Scientist: The target is a THAP4-like heme-binding beta-barrel domain-containing protein from Bacteroidota, possibly one domain of it: MKRLQGIHKAHIPNPALNELGKLVGQWTTASTHPAVPNKVLAGKSSFEWIEGGAFLKWYLEVEEEGFPVGIGIFGSDDATGELFMLYFDERKISRKYEVSVNGNVVKWWRNVSGFSQRYSWTIKGDGNTILGKGELCEDGETWGKDLDQTFTRVK

The starting nanobody, numbered sequentially along its chain, is: AVQLQASGGGFVQPGGSLRLSCAASGFTVRFYPVGWFRQAPGKEREFVSAIDDEDDSTYYADSVKGRFTISRDNSKNTVYLQMNSLRAEDTATYYCARAYGGIKLVPSNEGWYDVWGQGTQVTVSS

The two are predicted to dock like this:
Amino acid sequence: MKRLQGIHKAHIPNPALNELGKLVGQWTTASTHPAVPNKVLAGKSSFEWIEGGAFLKWYLEVEEEGFPVGIGIFGSDDATGELFMLYFDERKISRKYEVSVNGNVVKWWRNVSGFSQRYSWTIKGDGNTILGKGELCEDGETWGKDLDQTFTRVK
Amino acid sequence: AVQLQASGGGFVQPGGSLRLSCAASGFTVRFYPVGWFRQAPGKEREFVSAIDDEDDSTYYADSVKGRFTISRDNSKNTVYLQMNSLRAEDTATYYCARAYGGIKLVPSNEGWYDVWGQGTQVTVSS
Repeated sequence: MKRLQGIHKAHIPNPALNELGKLVGQWTTASTHPAVPNKVLAGKSSFEWIEGGAFLKWYLEVEEEGFPVGIGIFGSDDATGELFMLYFDERKISRKYEVSVNGNVVKWWRNVSGFSQRYSWTIKGDGNTILGKGELCEDGETWGKDLDQTFTRVK
Repeated sequence: AVQLQASGGGFVQPGGSLRLSCAASGFTVRFYPVGWFRQAPGKEREFVSAIDDEDDSTYYADSVKGRFTISRDNSKNTVYLQMNSLRAEDTATYYCARAYGGIKLVPSNEGWYDVWGQGTQVTVSS
């Protein structure tokens, strides 16, 4: 009989993150950003379970000078059950984003006066394409374009 | 409206000093890189200096390094360019500009800057 000691089970994903499993795998990305108008930016992302499925790790890069390489760690608050992502990149920044999942739509956002961000990922029906939209709010009222991405599954 | 207002230009003798100001309105300057560029008559606009939004790293063109100092005062929502040891070749119209937030700054690339202030004239002459 296996002992029940509160130890997490190896290779058992955190059930709060189950719906994010649709993201797992390798992706190429095609991105647009207002800073480089008229150019589609190549890049890549990957999502993988870490710590036996306790967290989902996102690796991202845009293959263009001026865009940071970053990682995101998806988890759930053990007190409230709320989903979050901790984001870090080579600019030495760290941010905590709130996360929600509703069907095939993953949203993540951060409300900071003067620099609020929101993003949505819509996973298409075959699971092989994600349409990503990013927006920035500077004035507390108006949301403008930020980074838009199309993810295409590699395999 | 998002705006930048450059000011503080004027006439100065060689070896003198001026401080330029770039006052931001409609956005919080601490979240955006800000750069200074200058353009002399008949010449292309050139990079002078920039300050990063994340860690306040500063950048200078070789021609001004050691003489100019960029700084940020978040309480006044303003970026400054202290110009010391001025020379005749520093004569130009000086422009401040804001770069897109949330990207890694390439300070000399004007394409990264989405909001530009009106210029302020600096004239260095005996």

All structures and binding effects here are computed predictions, not experimental measurements.

Which way does binding move with the binder edits G to E at position 26, G to M at 102 and V to Y at 106?

Colleague: Downward, in the prediction, so the start remains our reference, the best design so far. The edits add an acid to CDR1 and bulk to CDR3, but neither design is placed reliably on the target, so contacts cannot explain the drop.

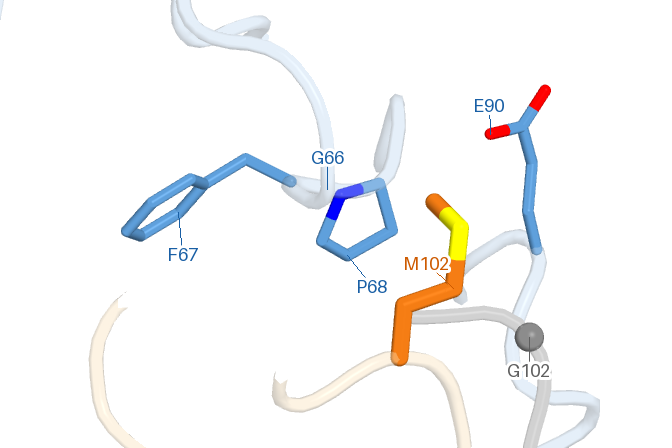
Binder G to M at 102 with target G66, F67, P68 and E90, showing the old residue in gray, the new in orange and the target in blue. In every panel, a dashed line is a polar contact in that particular model; some don't hold up in repeat predictions, and the text doesn't count them.

Scientist: Is R to Y at position 98 a gain, a loss or neutral?

Colleague: A predicted loss. An aromatic ring replaces a positive charge at the base of CDR3. With both binding poses uncertain, I cannot name a contact behind the result.

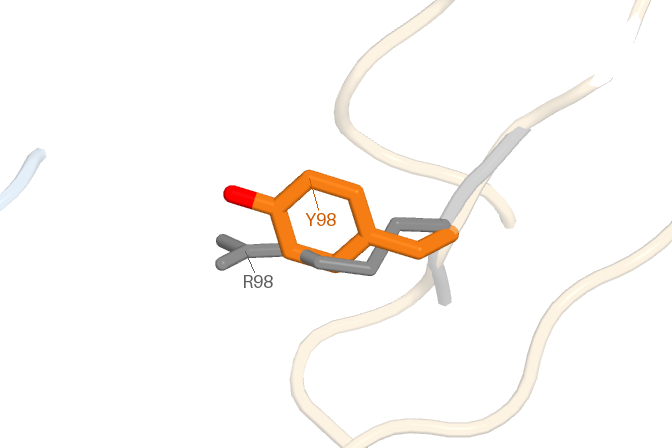
Binder R to Y at 98, with no target residue near enough to draw.

Scientist: Tell me whether F to L at position 31 leaves binding better or worse.

Colleague: Worse, as modelled. This CDR1 side chain stays hydrophobic but loses its ring. Again there is no dependable pose to interpret, and the reference stands.

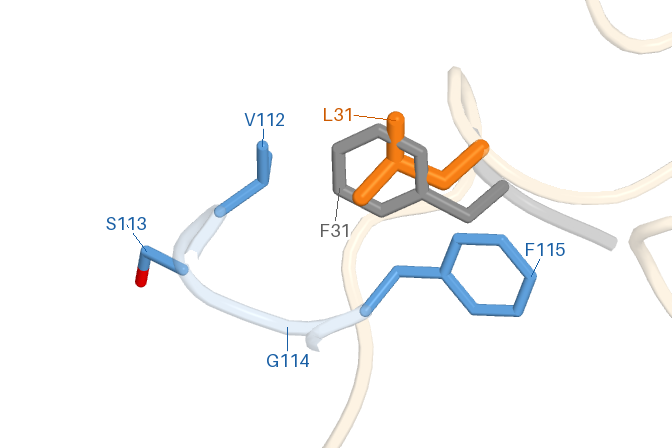
Binder F to L at 31 with target V112, S113, G114 and F115.

Scientist: Is W to Y at position 112 likely to make the binder stickier?

Colleague: Yes, it is predicted to be stickier, and it becomes the reference. A well-defined pose now appears, in which Y112 of CDR3 rests against target A35, V36 and G66, and hydrogen bonds to target E64 and the G66 backbone. The smaller ring with its hydroxyl plausibly fits these loops better than tryptophan.

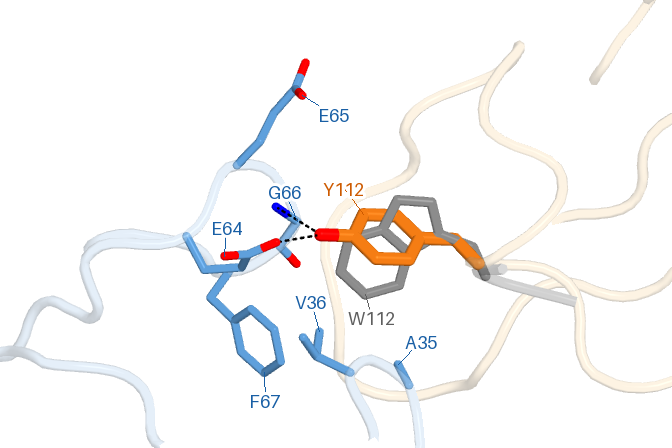
Binder W to Y at 112 with target A35, V36, E64 and G66.

Scientist: Would F to M at position 31 with D to W at 55 bind better or worse than the reference?

Colleague: Far worse, by prediction, and the pose becomes uncertain. In the reference, binder F31 lies against target V112, G114 and F115, while D55 in CDR2 forms a salt bridge with target K92. Losing the flat ring or the charge pair could each matter, and this step cannot separate them.

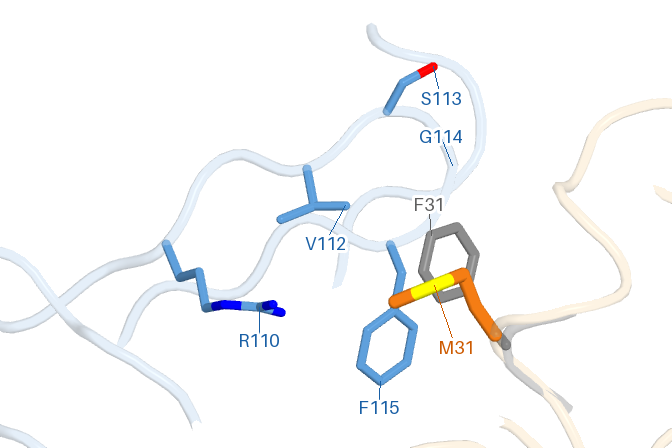
Binder F to M at 31 with target R110, V112, G114 and F115.

Scientist: What is your verdict on D to T at position 55 with G to S at 102: help, hindrance or neither?

Colleague: A large predicted hindrance, again without a reliable pose. Threonine lacks the charge that pairs with target K92, and serine adds a side chain where binder G102 only grazes target R91 and F115. Both variants lacking binder D55 fare badly, which suggests its bridge matters, though neither isolates it.

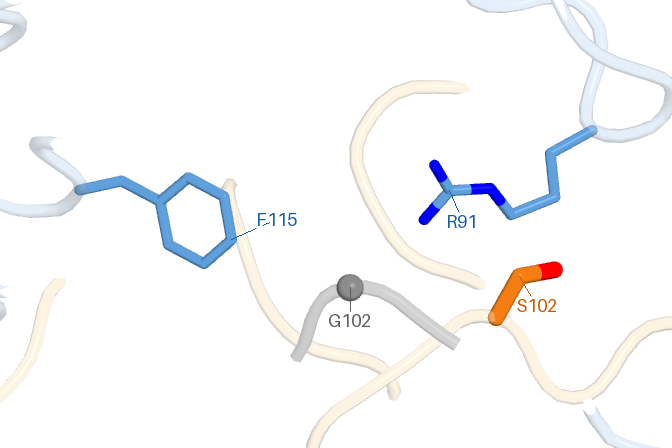
Binder G to S at 102 with target R91 and F115.

Scientist: Where does binding go with E to V at position 54 and G to A at 101?

Colleague: Upward, in the model, making this the new reference. In CDR2, E54 touches target I93 and bridges to R95; valine gives up the bridge and packs against target K92 and I93. In CDR3, G101 only brushes target H33 and F115, whereas alanine settles against F115. Binder I103 loses its contact with target H33. Added nonpolar packing may outweigh the losses, but neither edit can take sole credit.

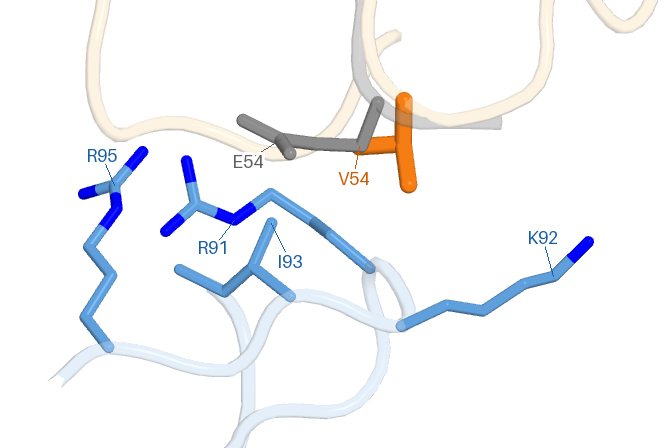
Binder E to V at 54 with target R91, K92, I93 and R95.

Scientist: How would you label Y to R at position 100 with G to D at 102: gain, loss or neutral?

Colleague: A computed loss. Arginine keeps the tyrosine's contacts with target P34 and A35, including the bond to the P34 backbone, but drops H33. Unlike glycine, binder D102 bridges to target R91 and R95, touches F115 and hydrogen bonds to Q117, yet it also sits near the negative target D146. That repulsion or the missing ring may outweigh the new contacts.

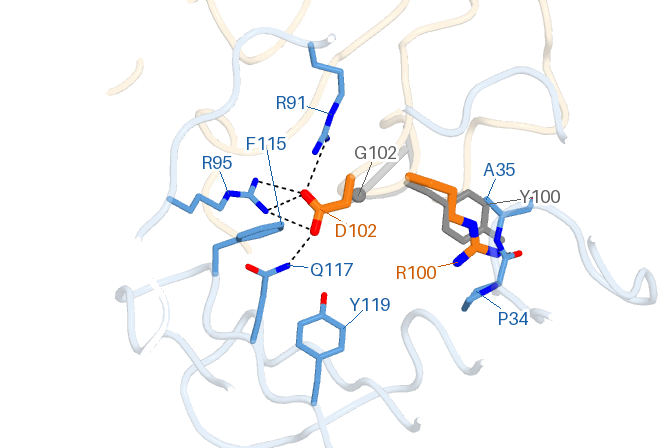
Binder Y to R at 100 and G to D at 102 with target P34, A35, R91, R95, F115 and Q117.

Scientist: Does S to G at position 108 leave binding better or worse?

Colleague: Neither; predicted binding is about equal. Neither residue at this CDR3 position makes lasting contact with the target. Binder Y112 loses its bond to the target G66 backbone at no evident cost, and the reference keeps serine.

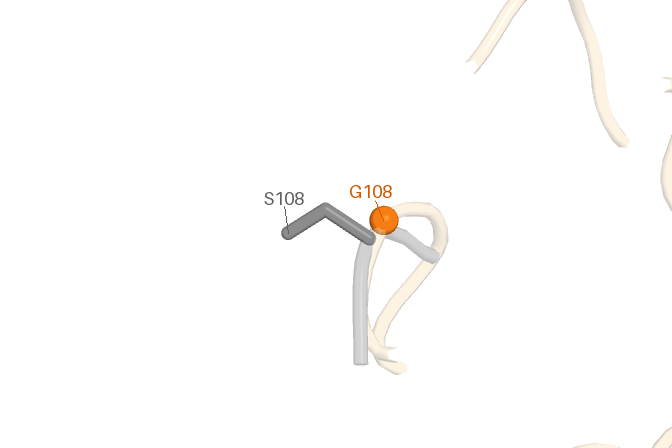
Binder S to G at 108, with no target residue near enough to draw.

Scientist: Are G to I at position 26, S to E at 57 and G to R at 111 likely to make it stickier?

Colleague: No, binding is expected to be about unchanged, so none is kept. Binder position 26 still only skims the target around E138. Faint contacts at the other two become salt bridges, binder E57 with target K92 and binder R111 with target E64. Meanwhile binder Y112 trades its hold on target G66 for a bond to the E65 backbone. Perhaps these changes cancel, or the bridges barely repay the cost of shedding water.

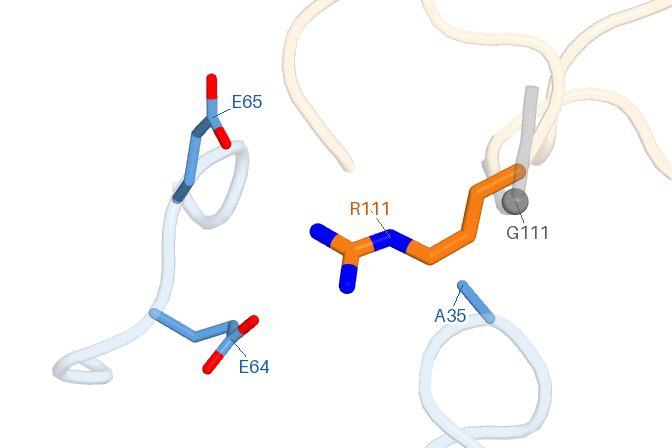
Binder G to R at 111 with target A35, E64 and E65.

Scientist: Would Y to L at position 32 with R to Y at 98 bind better or worse?

Colleague: Far worse than the reference, as predicted, with no trustworthy pose. Y32 in CDR1 leans on target F115 and hydrogen bonds to E138, and binder R98 forms a salt bridge with that same glutamate. The edits remove both partners together, which suggests target E138 is an anchor.

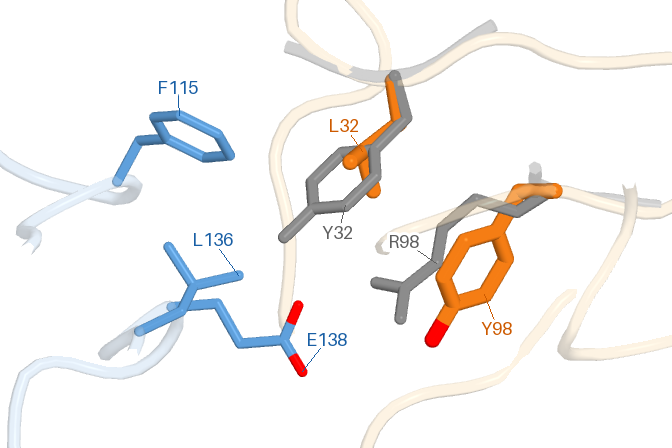
Binder Y to L at 32 and R to Y at 98 with target F115, L136 and E138.

Scientist: And your verdict on Y to R at position 32 alone?

Colleague: Neither help nor hindrance in the model, so tyrosine stays. Arginine gives up the packing on target F115 but forms a salt bridge with E138. Nearby, CDR3 gains a bond to target H33 while losing some other contacts. A different side chain seems tolerable here when it still engages that glutamate.

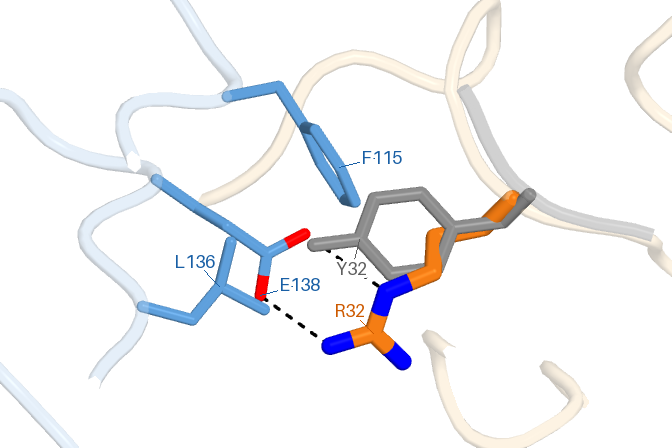
Binder Y to R at 32 with target F115, L136 and E138.

Scientist: Which way does binding move with Y to R at position 32, V to M at 54 and K to W at 104?

Colleague: Sharply downward, by prediction. Binder R32 again pairs with target E138, and since it is neutral alone, suspicion falls on the others. Binder M54 keeps target I93 but loses K92. In CDR3, W104 retains the backbone bond with target G66 and adds packing on F67 and P68, but forfeits the lysine's salt bridge with target E90. Binder Y112 also loses its bonds to target E64 and G66, so several causes are possible.

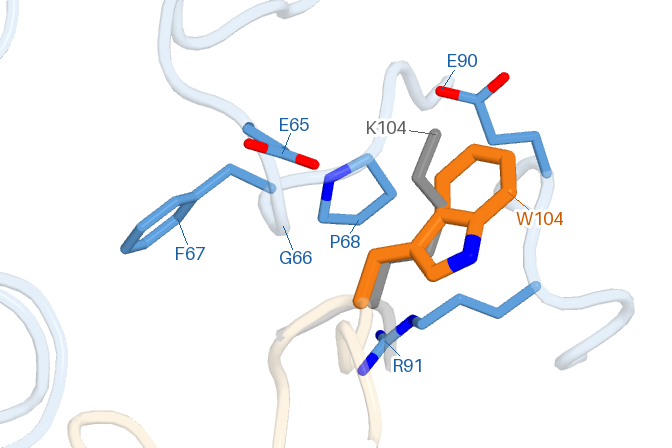
Binder K to W at 104 with target G66, F67, P68, E90 and R91.

Scientist: Gain, loss or neutral for T to H at position 28, R to D at 98 and V to Y at 106?

Colleague: A large predicted loss. Binder H28 makes fuller contact with target G114 than threonine does, and binder Y106 reaches target G66 as well as E65. However, binder D98 has no stable partner, where arginine bridges to target E138. That charge reversal is my main suspect, consistent with the other replacements at 98, though it is not isolated here.

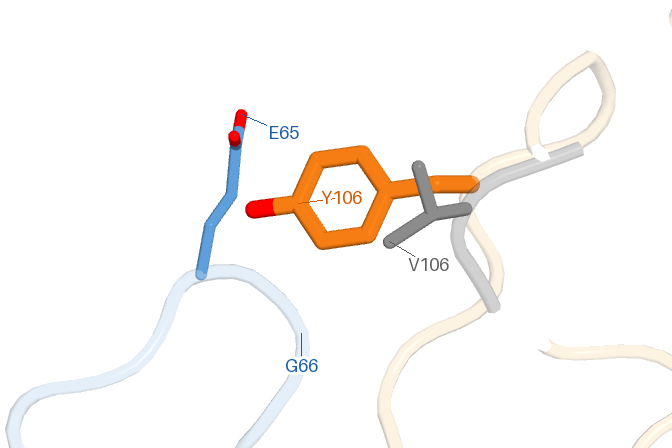
Binder V to Y at 106 with target E65 and G66.

Scientist: Tell me whether V to L at position 29, A to I at 99 and V to I at 106 leave binding better or worse.

Colleague: Far better, as computed, and all three enter the reference. The edited residues' own contacts do not explain it: binder positions 29 and 99 make no lasting target contact before or after, and I106 rests on target E65 just as valine does. Elsewhere, the binder A101 backbone gains a hydrogen bond to target H33 and binder I103 gains packing on H33 and A35, while binder V54 leaves target I93. The larger side chains may brace the loops from within, but their shares are unknown.

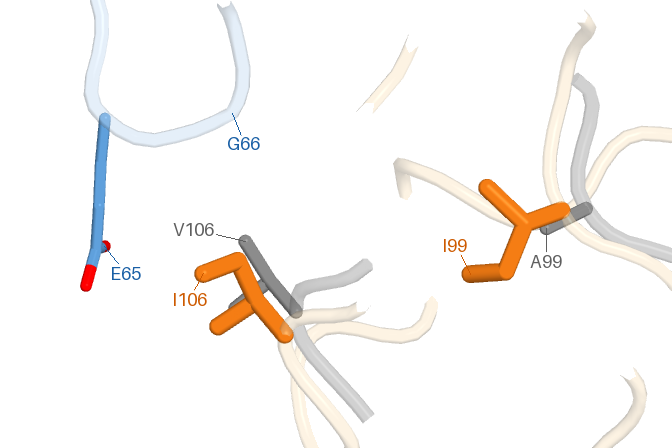
Binder V to I at 106 and A to I at 99 with target E65 and G66.

Scientist: Is T to A at position 28 with K to I at 104 likely to make it stickier?

Colleague: No, it is predicted to be less sticky. Binder position 28 loses only a glancing touch on target G114. Binder I104 keeps the backbone bond and packing, even adding target F67, but lacks the lysine's bridge to target E90 and its bond to the E65 backbone. Those polar losses seem the likelier cause.

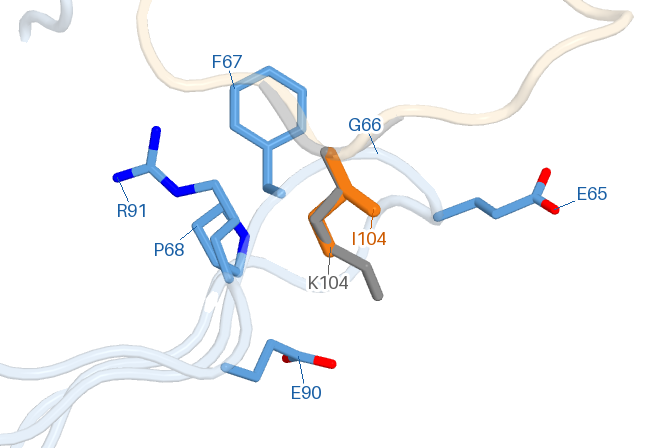
Binder K to I at 104 with target E65, G66, F67 and E90.

Scientist: Would A to G at position 101 with K to Y at 104 bind better or worse than the reference?

Colleague: Far worse, in the model. Glycine keeps the backbone bond to target H33 but has no methyl to lay against F115. Tyrosine packs broadly yet loses the polar links to target E90 and E65. Binder Y100 also loses its bond to target P34, and binder I103 leaves target H33. Both edits may contribute to loosening CDR3.

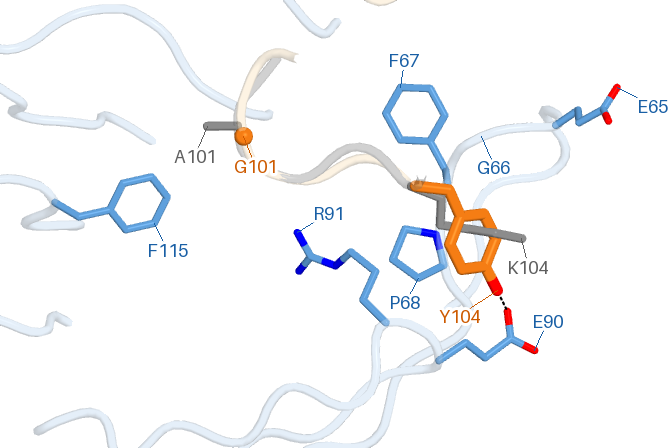
Binder A to G at 101 and K to Y at 104 with target E65, G66, E90 and F115.

Scientist: What is your verdict on K to I at position 104 with S to G at 108?

Colleague: A predicted hindrance, so the reference holds. Binder position 108 still has no stable target contact, and glycine there is neutral on an earlier reference. That points to binder I104, which again lacks the bridge to target E90 and the bond to the E65 backbone. Extra packing apparently cannot replace the lysine's charged tip.

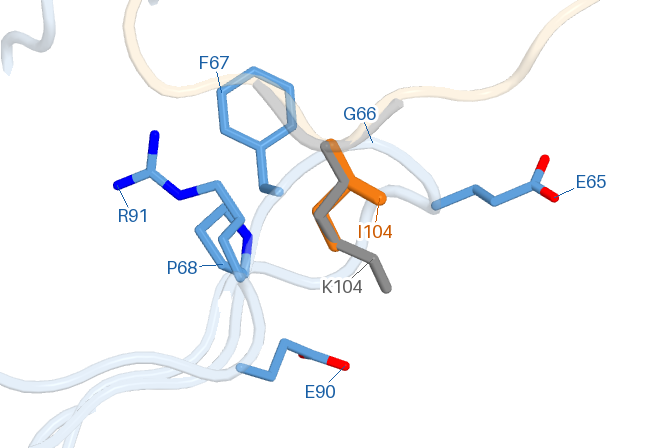
Binder K to I at 104 with target E65, G66, P68 and E90.

Scientist: Which design ranks best overall?

Colleague: The one carrying W to Y at 112, E to V at 54, G to A at 101, V to L at 29, A to I at 99 and V to I at 106. It has a confidently modelled interface and far better predicted binding than the start: AVQLQASGGGFVQPGGSLRLSCAASGFTLRFYPVGWFRQAPGKEREFVSAIDDVDDSTYYADSVKGRFTISRDNSKNTVYLQMNSLRAEDTATYYCARIYAGIKLIPSNEGYYDVWGQGTQVTVSS

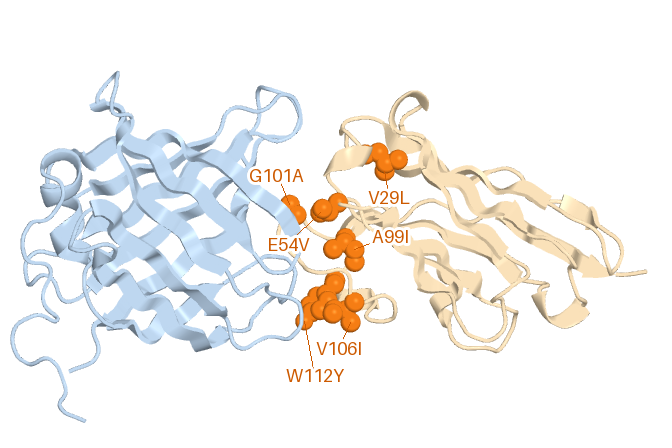
The final complex, with the target pale blue, the binder pale orange and side chains that differ from the start as orange spheres.

Scientist: So what does this target want from a binder?

Colleague: The predictions favor a CDR3 fitted against the target loops around H33 and G66. On the binder, that means tyrosines that pack and hydrogen bond at 100 and 112, a small methyl at 101, and aliphatic side chains at 103 and 106, possibly supported by L29 and I99. Binder F31 supplies a ring against target V112 and F115, and binder V54 packs beside target K92.

They also favor keeping specific charge pairs: binder K104 with target E90, binder R98 with target E138, and probably binder D55 with target K92. Binder position 32 can engage target E138 through either tyrosine or arginine. Avoid trading those charges for hydrophobic bulk or placing tryptophan at 112, and be wary of replacing binder G102, although it is only ever changed alongside other edits. Extra salt bridges or broader packing do not by themselves guarantee better predicted binding.